The target was a DUF559 domain-containing protein from Nocardioides, and the sequence used may cover just one domain of it. The site spanned helices, strands and loops, mixing many arginines and acidic residues with small hydrophobic patches.

Target sequence: MLTALVDDLENGTHSVLEHGYPDRVLRPHGLPEPTSQQVVVSESGRQYRDVAHADVDLHVELDGRLHDEAEARDDDADRDLDDLARGLVTPRLRYRQVFTTPCRTASRLAVLFRARGWTGTPHSCGRPGCEDWGSKS

Starting antibody Fv: VH: EVQLVESGGGLVQPKGSLKLSCAASGFKFKYRGMNWVRQAPGKGLEWVARILTPAFGLVTYYADSVKDRFTISRDDSQSMLYLQMNNLKTEDTAMYYCVRDDFKYWGQGTSVTVSS VL: DIQMTQSPASLSASVGETVTITCRASGNIRERLAWFQQKQGKSPQLLVYNAFRLADGVPSRFSGSGSGTQYSLKINSLQPEDFGSYYCQHYYSDPLTFGGGTKLEIK

In silico complex, binder last:
């Protein structure tokens, strides 16, 4: 009954995520630009934006699904560093990770980029609450 | 082109030791974790061990079946992965594969036979 | 440790048929699941990761699905090159474990 309406809203969220990810998470924190982005449609009709950072062999999934199960609300972008080290993990970012908590998201991505050989230096974006991770371990 | 080439397999007696090597090329080895996976003749796949990168502390993990007998290690300056196998048992007889941490790249394997 | 129970152990099917292989995890693995194909005498090849993501170069007739403890690999419109062995693997926690495998044979 509401599936078509939910799909339309999720498509709109995917569109804003395309620009929001580089604009809110990457550039303000000195992180590298994506080398490509493309929409992936699964056999089940799920849509994701697959973002490639080819220089570090990393893909990031931008997911516009509006409602998640309660246990999934905290899951993909806030996963611990052990999951990032497994190689098969594809970070999944949603609206909250990109627009509500971009600084936390950037901090976690910076660890992963450097672990994959990125040689740049991330920095805080200057917003309140961002200062603490500019000095990275 | 990513390549993983295992070596060091062979015939060994029970309670013996053997060291396997894997030469990696075509990617930045020190930024990728690595695995050993084995397959006994006519049987399924069994994960054996993995090792993280220096950035993640070179932490190692083992299957229960090989814990305390096998040691995984790496030499990042030479892009080499190793598996030291001690106190070998007949059930360790298998093809041993060197595998990158994303499981996208597998070597062709090296055969280990543990037999009297 | 998380155990993977894969079924069926063997399966016969004809070219053009659709088949489904399943894996059940003994605990929630949060979609950290991969599927592999192994042709006789060859190294395994990654088909699917994160439960539903096709690896590069894998035909779209392969699809993965599932969540929690229940996962499936579906092969639509079987082709001659699809016969062989299939394995699931979780990578949610150590130790990593494979399912017991499914041998897919031509009928």
């Amino acid at each position: 009954m509401l599936t078509a309406l939910v799909d339309d809203l999720e498509n709109g969220t995917h569109s804003v995520l395309e620009h929001g990810y580089p604009d809110r998470v990457l550039r303000p924190h000195g992180l590298p630009e994506p080398t490509s982005q493309q929409v992936v449609v699964s056999e089940s009709g799920r849509q994701y934006r697959d973002v490639a950072h080819a220089d570090v062999d990393l893909h990031v999934e931008l997911d516009g699904r509006l409602h998640d199960e309660a246990e999934a609300r905290d899951d993909d972008a806030d996963r611990d560093l052990d999951d990032l080290a497994r190689g098969l993990v594809t970070p999944r970012l949603r609206y909250r990770q990109v627009f509500t908590t971009p600084c936390r998201t950037a901090s976690r991505l910076a660890v992963l980029f450097r672990a994959r050989g990125w040689t740049g230096t991330p920095h805080s974006c200057g917003r309140p609450g961002c200062e603490d991770w500019g000095s990275k371990s | 082109e990513v390549q993983l080439v295992e070596s060091g397999g062979g015939l060994v007696q029970p309670k013996g030791s053997l060291k396997l090597s894997c030469a990696a090329s075509g990617f930045k080895f020190k930024y990728r974790g690595m695995n050993w996976v084995r397959q006994a003749p006519g049987k399924g796949l069994e994960w054996v061990a993995r090792i993280l990168t220096p950035a993640f502390g070179l932490v190692t993990y083992y299957a229960d079946s090989v814990k305390d007998r096998f040691t995984i290690s790496r030499d990042d300056s030479q892009s080499m992965l190793y598996l030291q196998m001690n106190n070998l048992k007949t059930e360790d007889t298998a093809m041993y594969y060197c595998v990158r941490d994303d499981f996208k790249y597998w070597g062709q394997g090296t055969s280990v036979t543990v037999s009297s | 440790d998380i155990q993977m129970t894969q079924s069926p152990a063997s399966l016969s099917a004809s070219v053009g048929e659709t088949v489904t292989i399943t894996c059940r995890a003994s605990g929630n693995i949060r979609e950290r699941l991969a599927w592999f194909q192994q042709k006789q005498g060859k190294s395994p090849q990654l088909l699917v990761y994160n439960a539903f993501r096709l690896a590069d170069g894998v035909p779209s007739r392969f699809s993965g699905s599932g969540s929690g403890t229940q996962y499936s690999l579906k092969i639509n419109s079987l082709q001659p090159e699809d016969f062989g062995s299939y394995y699931c693997q979780h990578y949610y926690s150590d130790p990593l474990t494979f399912g017991g495998g499914t041998k897919l044979e031509i009928k």

Every structure and binding outcome here was computed rather than measured. Antibody residues carry H: or L: for the heavy or light chain, target residues have no prefix, and numbering runs sequentially along each chain. Each trial was built on and compared with the current lead, initially the starting design, and its substitutions were kept only if it ranked higher.

Trial 1 combined H:F103I with L:R32W and ranked far lower. H:Phe103 in CDR-H3 had rested against Leu88, while L:Arg32 in CDR-L1 sat near the like charges of Arg79 and Arg92. The variant could not be placed reliably on the target. Reduced coverage of Leu88 or the bulk of tryptophan could have been responsible.

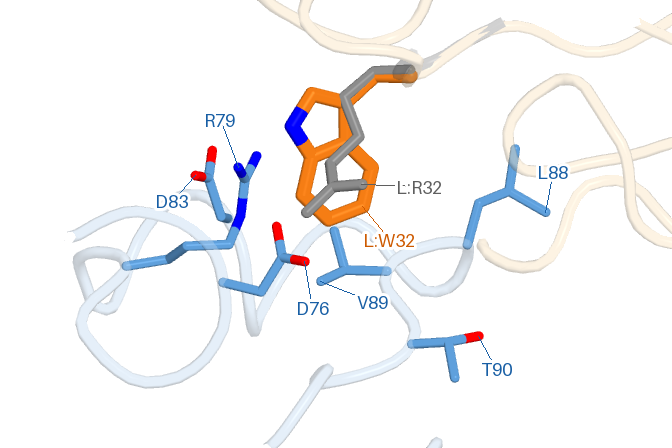
L:R32W is overlaid on the earlier pose near Arg79, Asp83 and Val89, with the old side chain gray, the new one orange and target residues blue. These views use one predicted model apiece and draw its polar contacts as dashes; only those that persist from model to model count as bonds in the text.

Trial 2, L:R32Q with L:Y92W, gave a large predicted loss. Glutamine removed the positive charge near Arg79 and Arg92, and tryptophan enlarged a CDR-L3 residue that had only grazed Arg86. No dependable pose emerged, leaving the two effects unresolved.

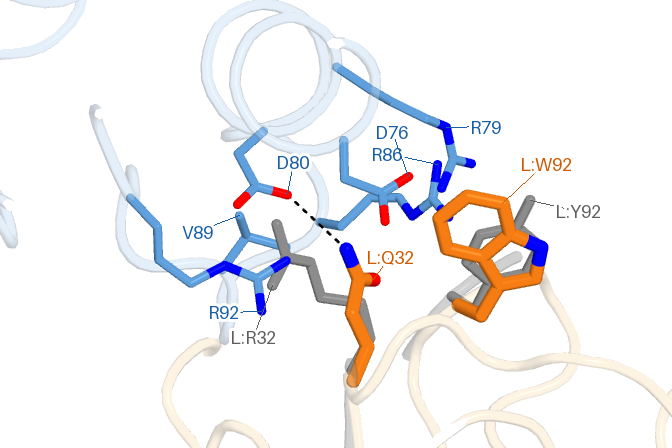
L:R32Q and L:Y92W are shown with Arg79, Asp80, Arg86 and Arg92.

In trial 3, H:A55R and L:R32E badly underperformed in silico. H:Ala55 in CDR-H2 had touched Ala115, a contact that may have left little room for arginine. Glutamate at L:32 looked complementary to the nearby target arginines, but that region also held aspartates. The binding geometry was too uncertain to check either idea.

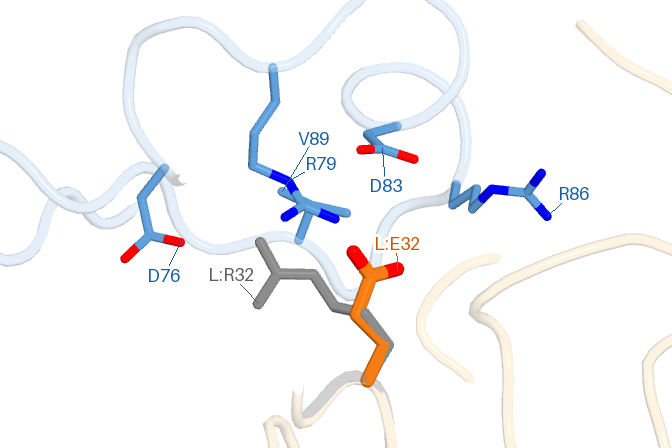
L:R32E is superimposed on the earlier pose beside Asp76, Arg79, Asp83 and Arg86.

Trial 4 made L:R32M alone, and predicted binding was reduced. Methionine lay against Val89 and removed the like-charge pairing, but the hydrogen bond from L:Asn50 to Thr90 disappeared. Arginine apparently contributed more here than its positive neighbours suggested.

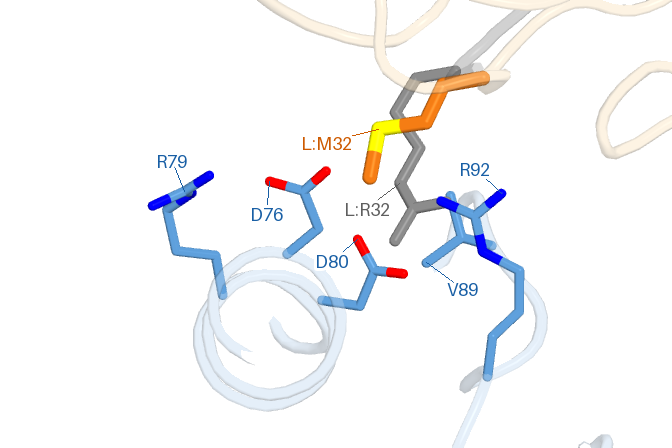
L:R32M appears among Arg79, Asp80, Val89 and Arg92.

Trial 5 paired H:Y31R with H:F103D and was far inferior by the score. H:Tyr31 in CDR-H1 had leaned on Arg116 and Gly117, and H:Phe103 on Leu88. There was no trustworthy model of the new complex, though a positive charge beside Arg116 and a carboxylate against a leucine were both plausible liabilities.

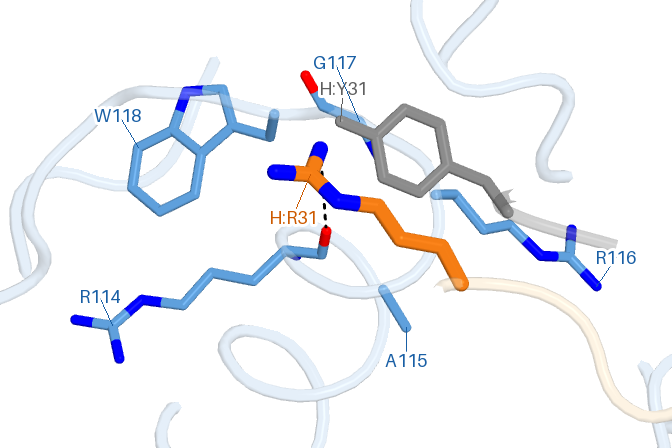
H:Y31R is shown beside Ala115, Arg116 and Gly117.

Trial 6 introduced H:D102N and L:S93D, ranked higher and became the current lead. H:Asp102 in CDR-H3 had been close to another acid, Asp57, whereas the neutral asparagine just brushed it. In CDR-L3, L:Ser93 had lightly touched Arg86, and aspartate made similarly faint contact with Arg79 and Arg86. Both changes plausibly improved the charge match, but neither was isolated.

Elsewhere, H:Arg50 met Leu88, H:Phe56 reached Val111, and L:Arg32 hydrogen-bonded to the Thr90 backbone. The salt bridges from L:Glu31 to Arg92 and L:Arg53 to Glu61 were lost, as was the bond from L:Asn50 to Thr90.

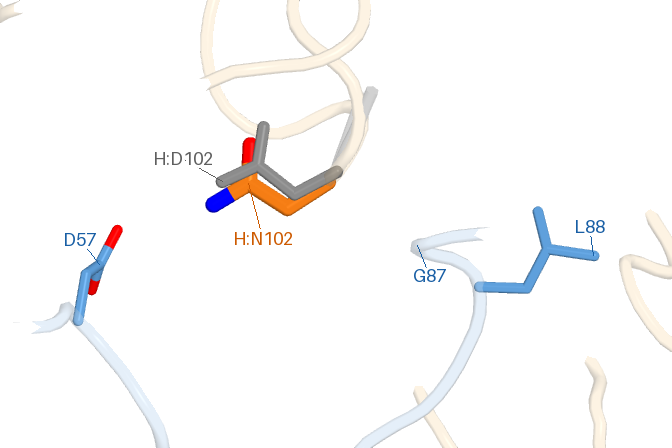
H:D102N is drawn with Asp57, Gly87 and Leu88.

With H:Y31L and L:R32S, trial 7 ranked far lower. In the current lead, H:Tyr31 covered Ala115 through Gly117. L:Arg32 formed a salt bridge with Asp80, bonded to the Thr90 backbone and lay along Val89 and Arg92. Serine was probably too short to do the same, but the variant had no reliable pose and the leucine may also have mattered.

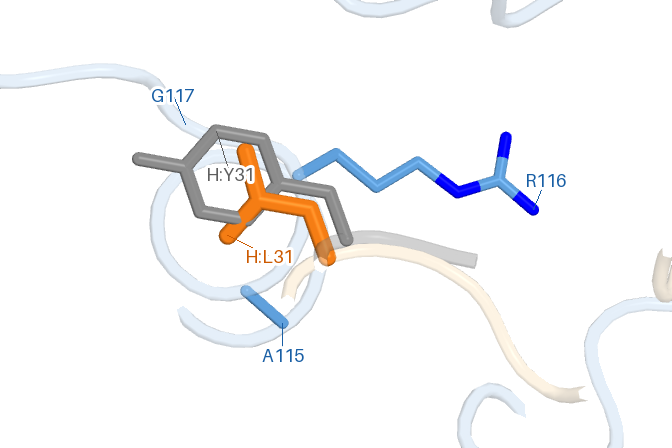
H:Y31L appears next to Ala115, Arg116 and Gly117.

Trial 8, H:Y31H with L:Y92Q, brought a predicted gain, and both were carried forward. Histidine covered less surface than tyrosine but stayed against Arg116 and hydrogen-bonded to its backbone. L:Tyr92 had by then been touching and hydrogen-bonding to Arg79, while glutamine instead bonded through its own backbone to Arg86.

L:Glu31 regained its bridge to Arg92, although L:Arg30 came near the like charge of Arg79. Contacts from H:Arg50 to Leu88, H:Leu52 to Arg86 and L:Arg32 to the Thr90 backbone dropped away. Smaller polar side chains may have suited these arginine-rich spots, but the credit belonged to the pair.

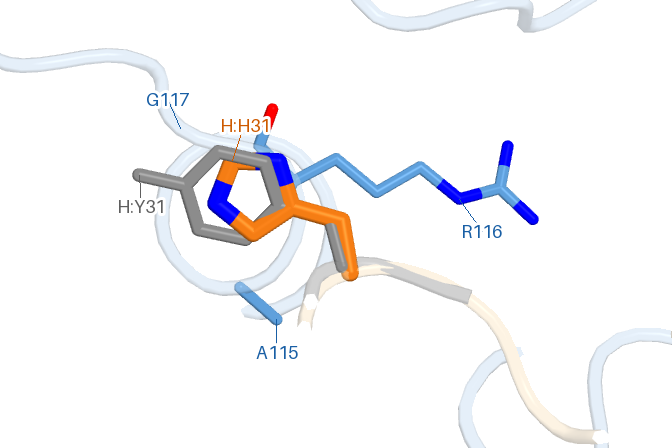
H:Y31H is shown with Ala115, Arg116 and Gly117.

H:D101Q, in trial 9, underperformed in silico. The CDR-H3 aspartate had only skimmed Gly87 and Leu88, and glutamine settled against Gly87. H:His31, H:Arg50 and H:Leu52 also gained contact with Gly117, Leu88 and Arg86, respectively. These contacts did not explain the loss, a reminder that more touching need not improve a prediction.

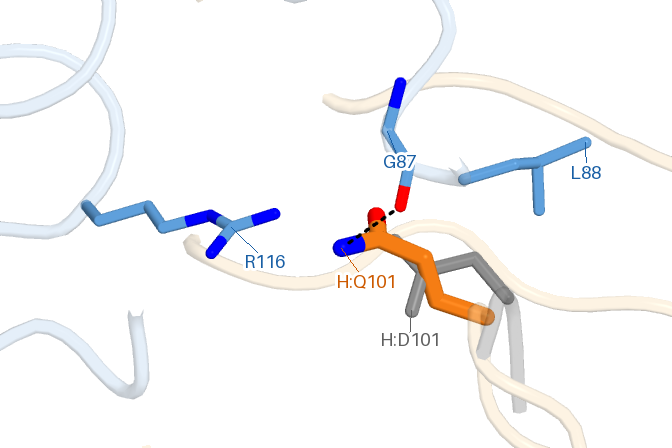
H:D101Q is pictured near Gly87, Leu88 and Arg116.

Trial 10 tested H:R32Q, which ranked lower. This CDR-H1 arginine had formed a salt bridge with Asp57 while lying near Arg116, and glutamine offered Asp57 only a hydrogen bond. H:Arg50 and H:Asp101 gained contact with Leu88, but H:Phe56 lost Val111 and L:Glu31 lost its bridge to Arg92. The attraction to Asp57 seemed to outweigh any repulsion from Arg116.

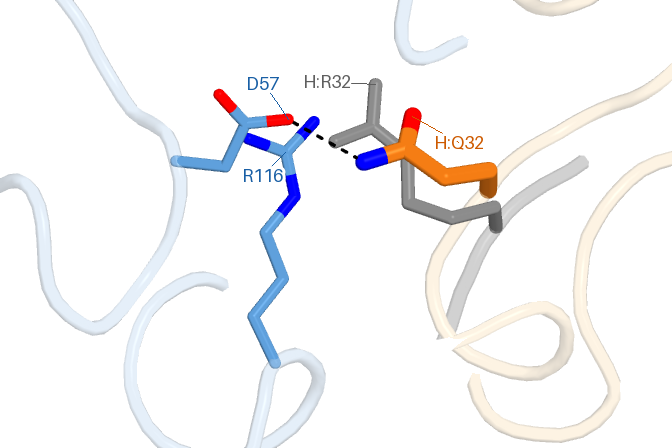
H:R32Q is drawn with Asp57 and Arg116.

In trial 11, L:R30H improved predicted binding and joined the current lead. The CDR-L1 arginine had bridged to Asp76 and Asp83, but it also crowded Arg79 and Arg92 with like charge. Histidine nestled against Asp76, hydrogen-bonded to it and kept the position's backbone bond to Arg92. A shorter, mostly neutral side chain probably eased repulsion while preserving a polar contact.

Meanwhile, H:Asp101 closed onto Gly87, L:Arg32 onto Arg79 and L:Tyr49 onto Thr90. L:Ser63 left Glu43, and L:Asp93 lost a salt bridge with Arg79.

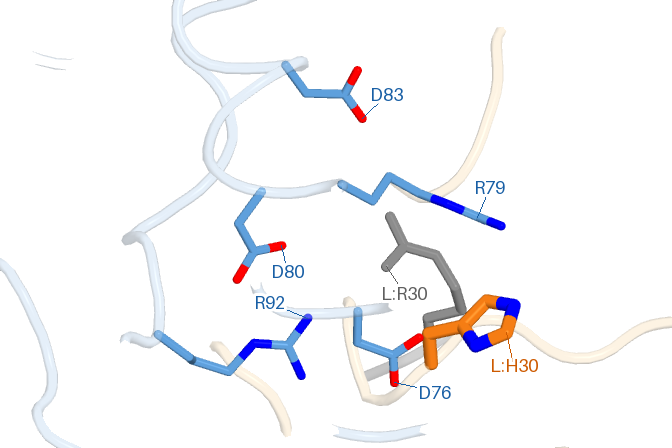
L:R30H is shown among Asp76, Arg79, Asp83 and Arg92.

Trial 12, L:N50D, produced a large predicted loss. This CDR-L2 asparagine had been hydrogen-bonded to the Thr90 backbone, and the variant found no convincing placement. Aspartate has nearly the same shape but lacks the amide donor, so a lost bond or a new charge near Glu61 was a reasonable explanation.

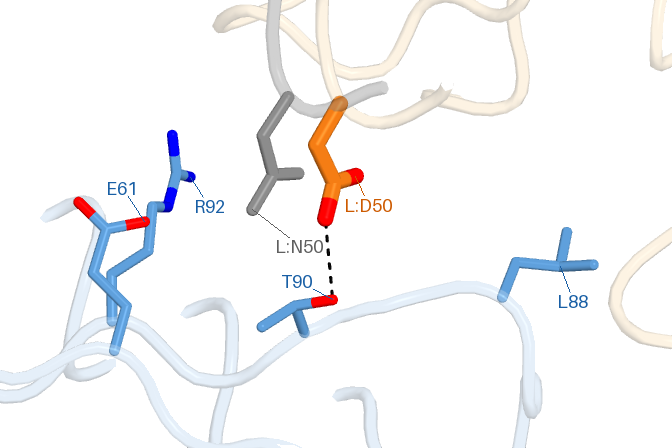
L:N50D appears with Glu61, Leu88, Thr90 and Arg92.

H:D101R and L:R53H made trial 13 far inferior by the score. H:Asp101 had touched Gly87, while L:Arg53 in CDR-L2 lay on Tyr48 and bridged to Asp50. Histidine would probably struggle to keep that bridge, and the other substitution reversed a charge. With the pose uncertain, neither could be singled out.

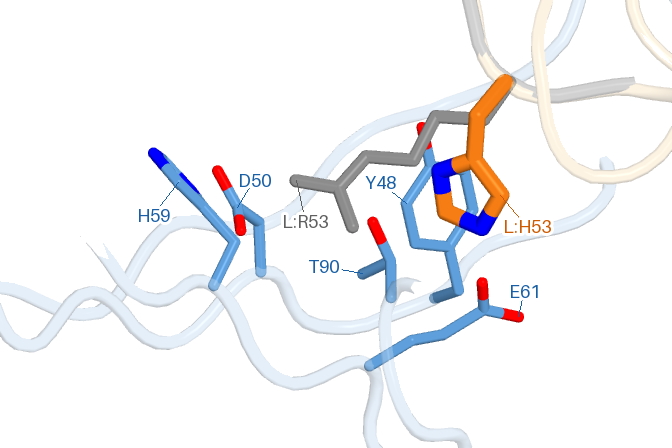
L:R53H is overlaid on the earlier pose near Tyr48, Asp50 and Glu61.

Trial 14 changed CDR-H2 with H:L52M and H:F56L, and predicted binding was sharply reduced. H:Leu52 had contacted Arg86, and H:Phe56 had spanned Ala85, Val111, Leu112 and Ala115. The new contacts could not be modelled reliably. Keeping both residues hydrophobic was not enough, which suggested that shape mattered at one or both positions.

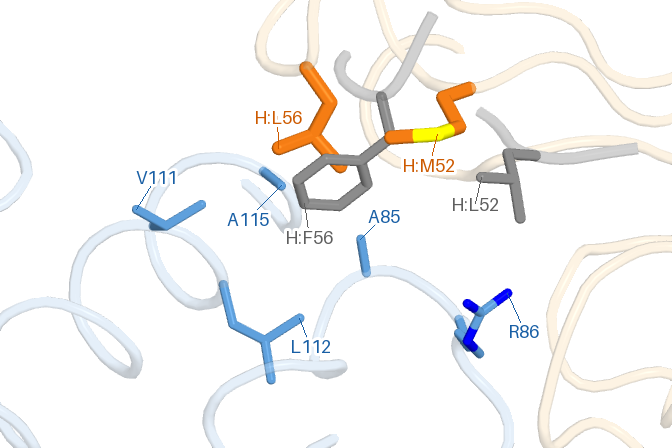
H:L52M and H:F56L are shown with Ala85, Arg86, Val111, Leu112 and Ala115.

Trial 15 combined H:G57N with the reversion L:H30R and ranked lower. Neither residue at H:57 in CDR-H2 made lasting contact with the target. L:Arg30 recovered its bridges to Asp76 and Asp83 along with its proximity to Arg79 and Arg92. L:Arg32 lost its packing against Arg79, and H:His31 reached Gly117. The result agreed with trial 11, though replacing a loop glycine may have had its own cost.

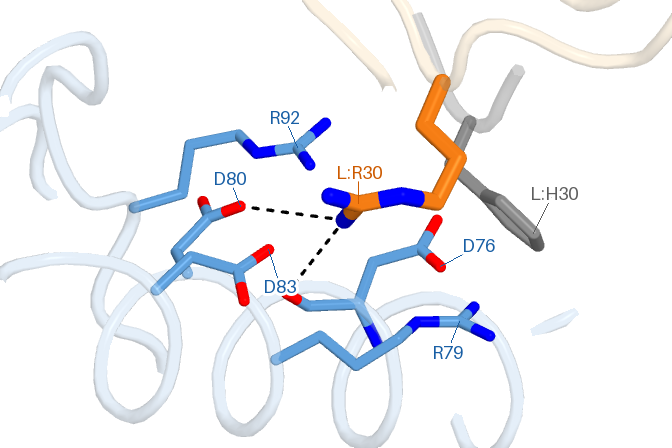
L:H30R is pictured among Asp76, Arg79, Asp83 and Arg92.

Trial 16, H:R32N with L:H30D, underperformed in silico by a wide margin. The first substitution removed the charge paired with Asp57, and the second put an acid where histidine had bonded to Asp76. Both looked electrostatically unfavorable, but no credible pose was available to confirm it.

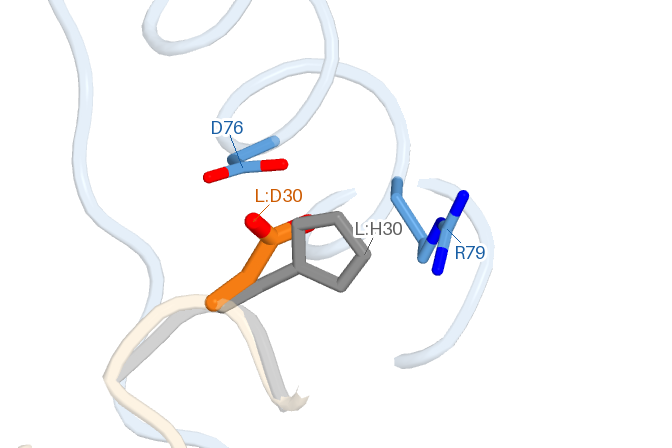
L:H30D is superimposed on the earlier pose beside Asp76 and Arg79.

In trial 17, L:E31Q ranked far lower. In the current lead, this CDR-L1 glutamate formed a salt bridge with Arg65, whereas glutamine merely grazed Arg92. L:Phe52 also lost contact with Arg46, and hydrogen bonds from L:Asn76 to Glu43 and from the L:Tyr91 backbone to Arg86 vanished. Since the side chain hardly changed size, its charge probably helped position the light chain.

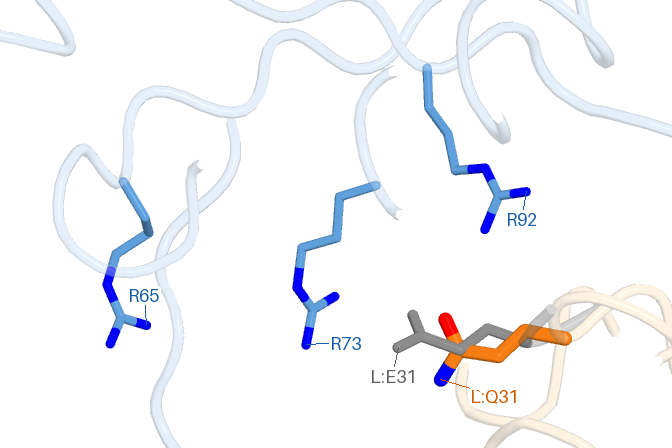
L:E31Q is drawn with Arg65, Arg73 and Arg92.

The best design overall came from trial 11. It carried H:Y31H, H:D102N, L:R30H, L:Y92Q and L:S93D, ranked far higher than the start and had a confidently predicted interface.

Final Fv: VH: EVQLVESGGGLVQPKGSLKLSCAASGFKFKHRGMNWVRQAPGKGLEWVARILTPAFGLVTYYADSVKDRFTISRDDSQSMLYLQMNNLKTEDTAMYYCVRDNFKYWGQGTSVTVSS VL: DIQMTQSPASLSASVGETVTITCRASGNIHERLAWFQQKQGKSPQLLVYNAFRLADGVPSRFSGSGSGTQYSLKINSLQPEDFGSYYCQHYQDDPLTFGGGTKLEIK

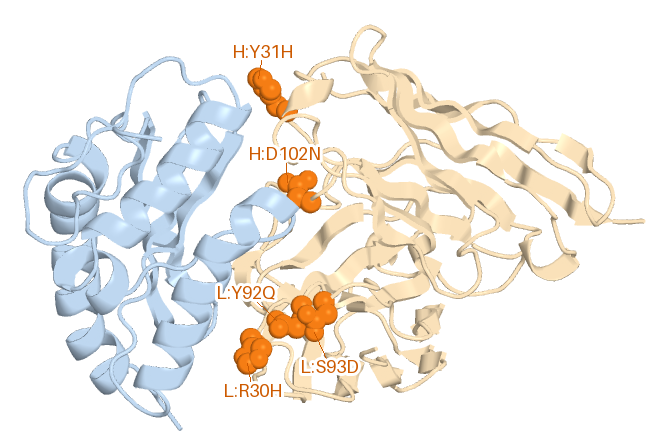
The whole final complex shows the target in pale blue and the binder in pale orange, with side chains that differ from the start as orange spheres.

For this target, the predictions favored charges matched to their immediate neighbours. Single substitutions supported arginine at H:32 for Asp57, glutamate at L:31 for Arg65, a neutral amide at L:50 for the Thr90 backbone, and arginine at L:32, which ended up bridging Asp80 and Asp83. The final model also paired H:Arg100 with Asp57, L:Arg53 with Asp50 and L:Asp94 with Arg86. Aromatic residues covered the hydrophobic patches, with H:Phe56 near Val111 and Leu112, H:Phe103 and L:Tyr91 on Leu88, and L:Phe52 on Tyr48, though none was tested alone.

Where target charges were mixed or matched the binder's own, the predictions leaned toward neutral polar side chains. Histidine at L:30 was the clearest case. H:Asn102 was supported only together with the acidic L:Asp93, and H:His31 only with L:Gln92. The predictions argued against an acid at L:50, neutralizing L:Glu31, replacing H:Asp101, and removing the arginine at H:32 or L:32 merely because a target arginine lay nearby.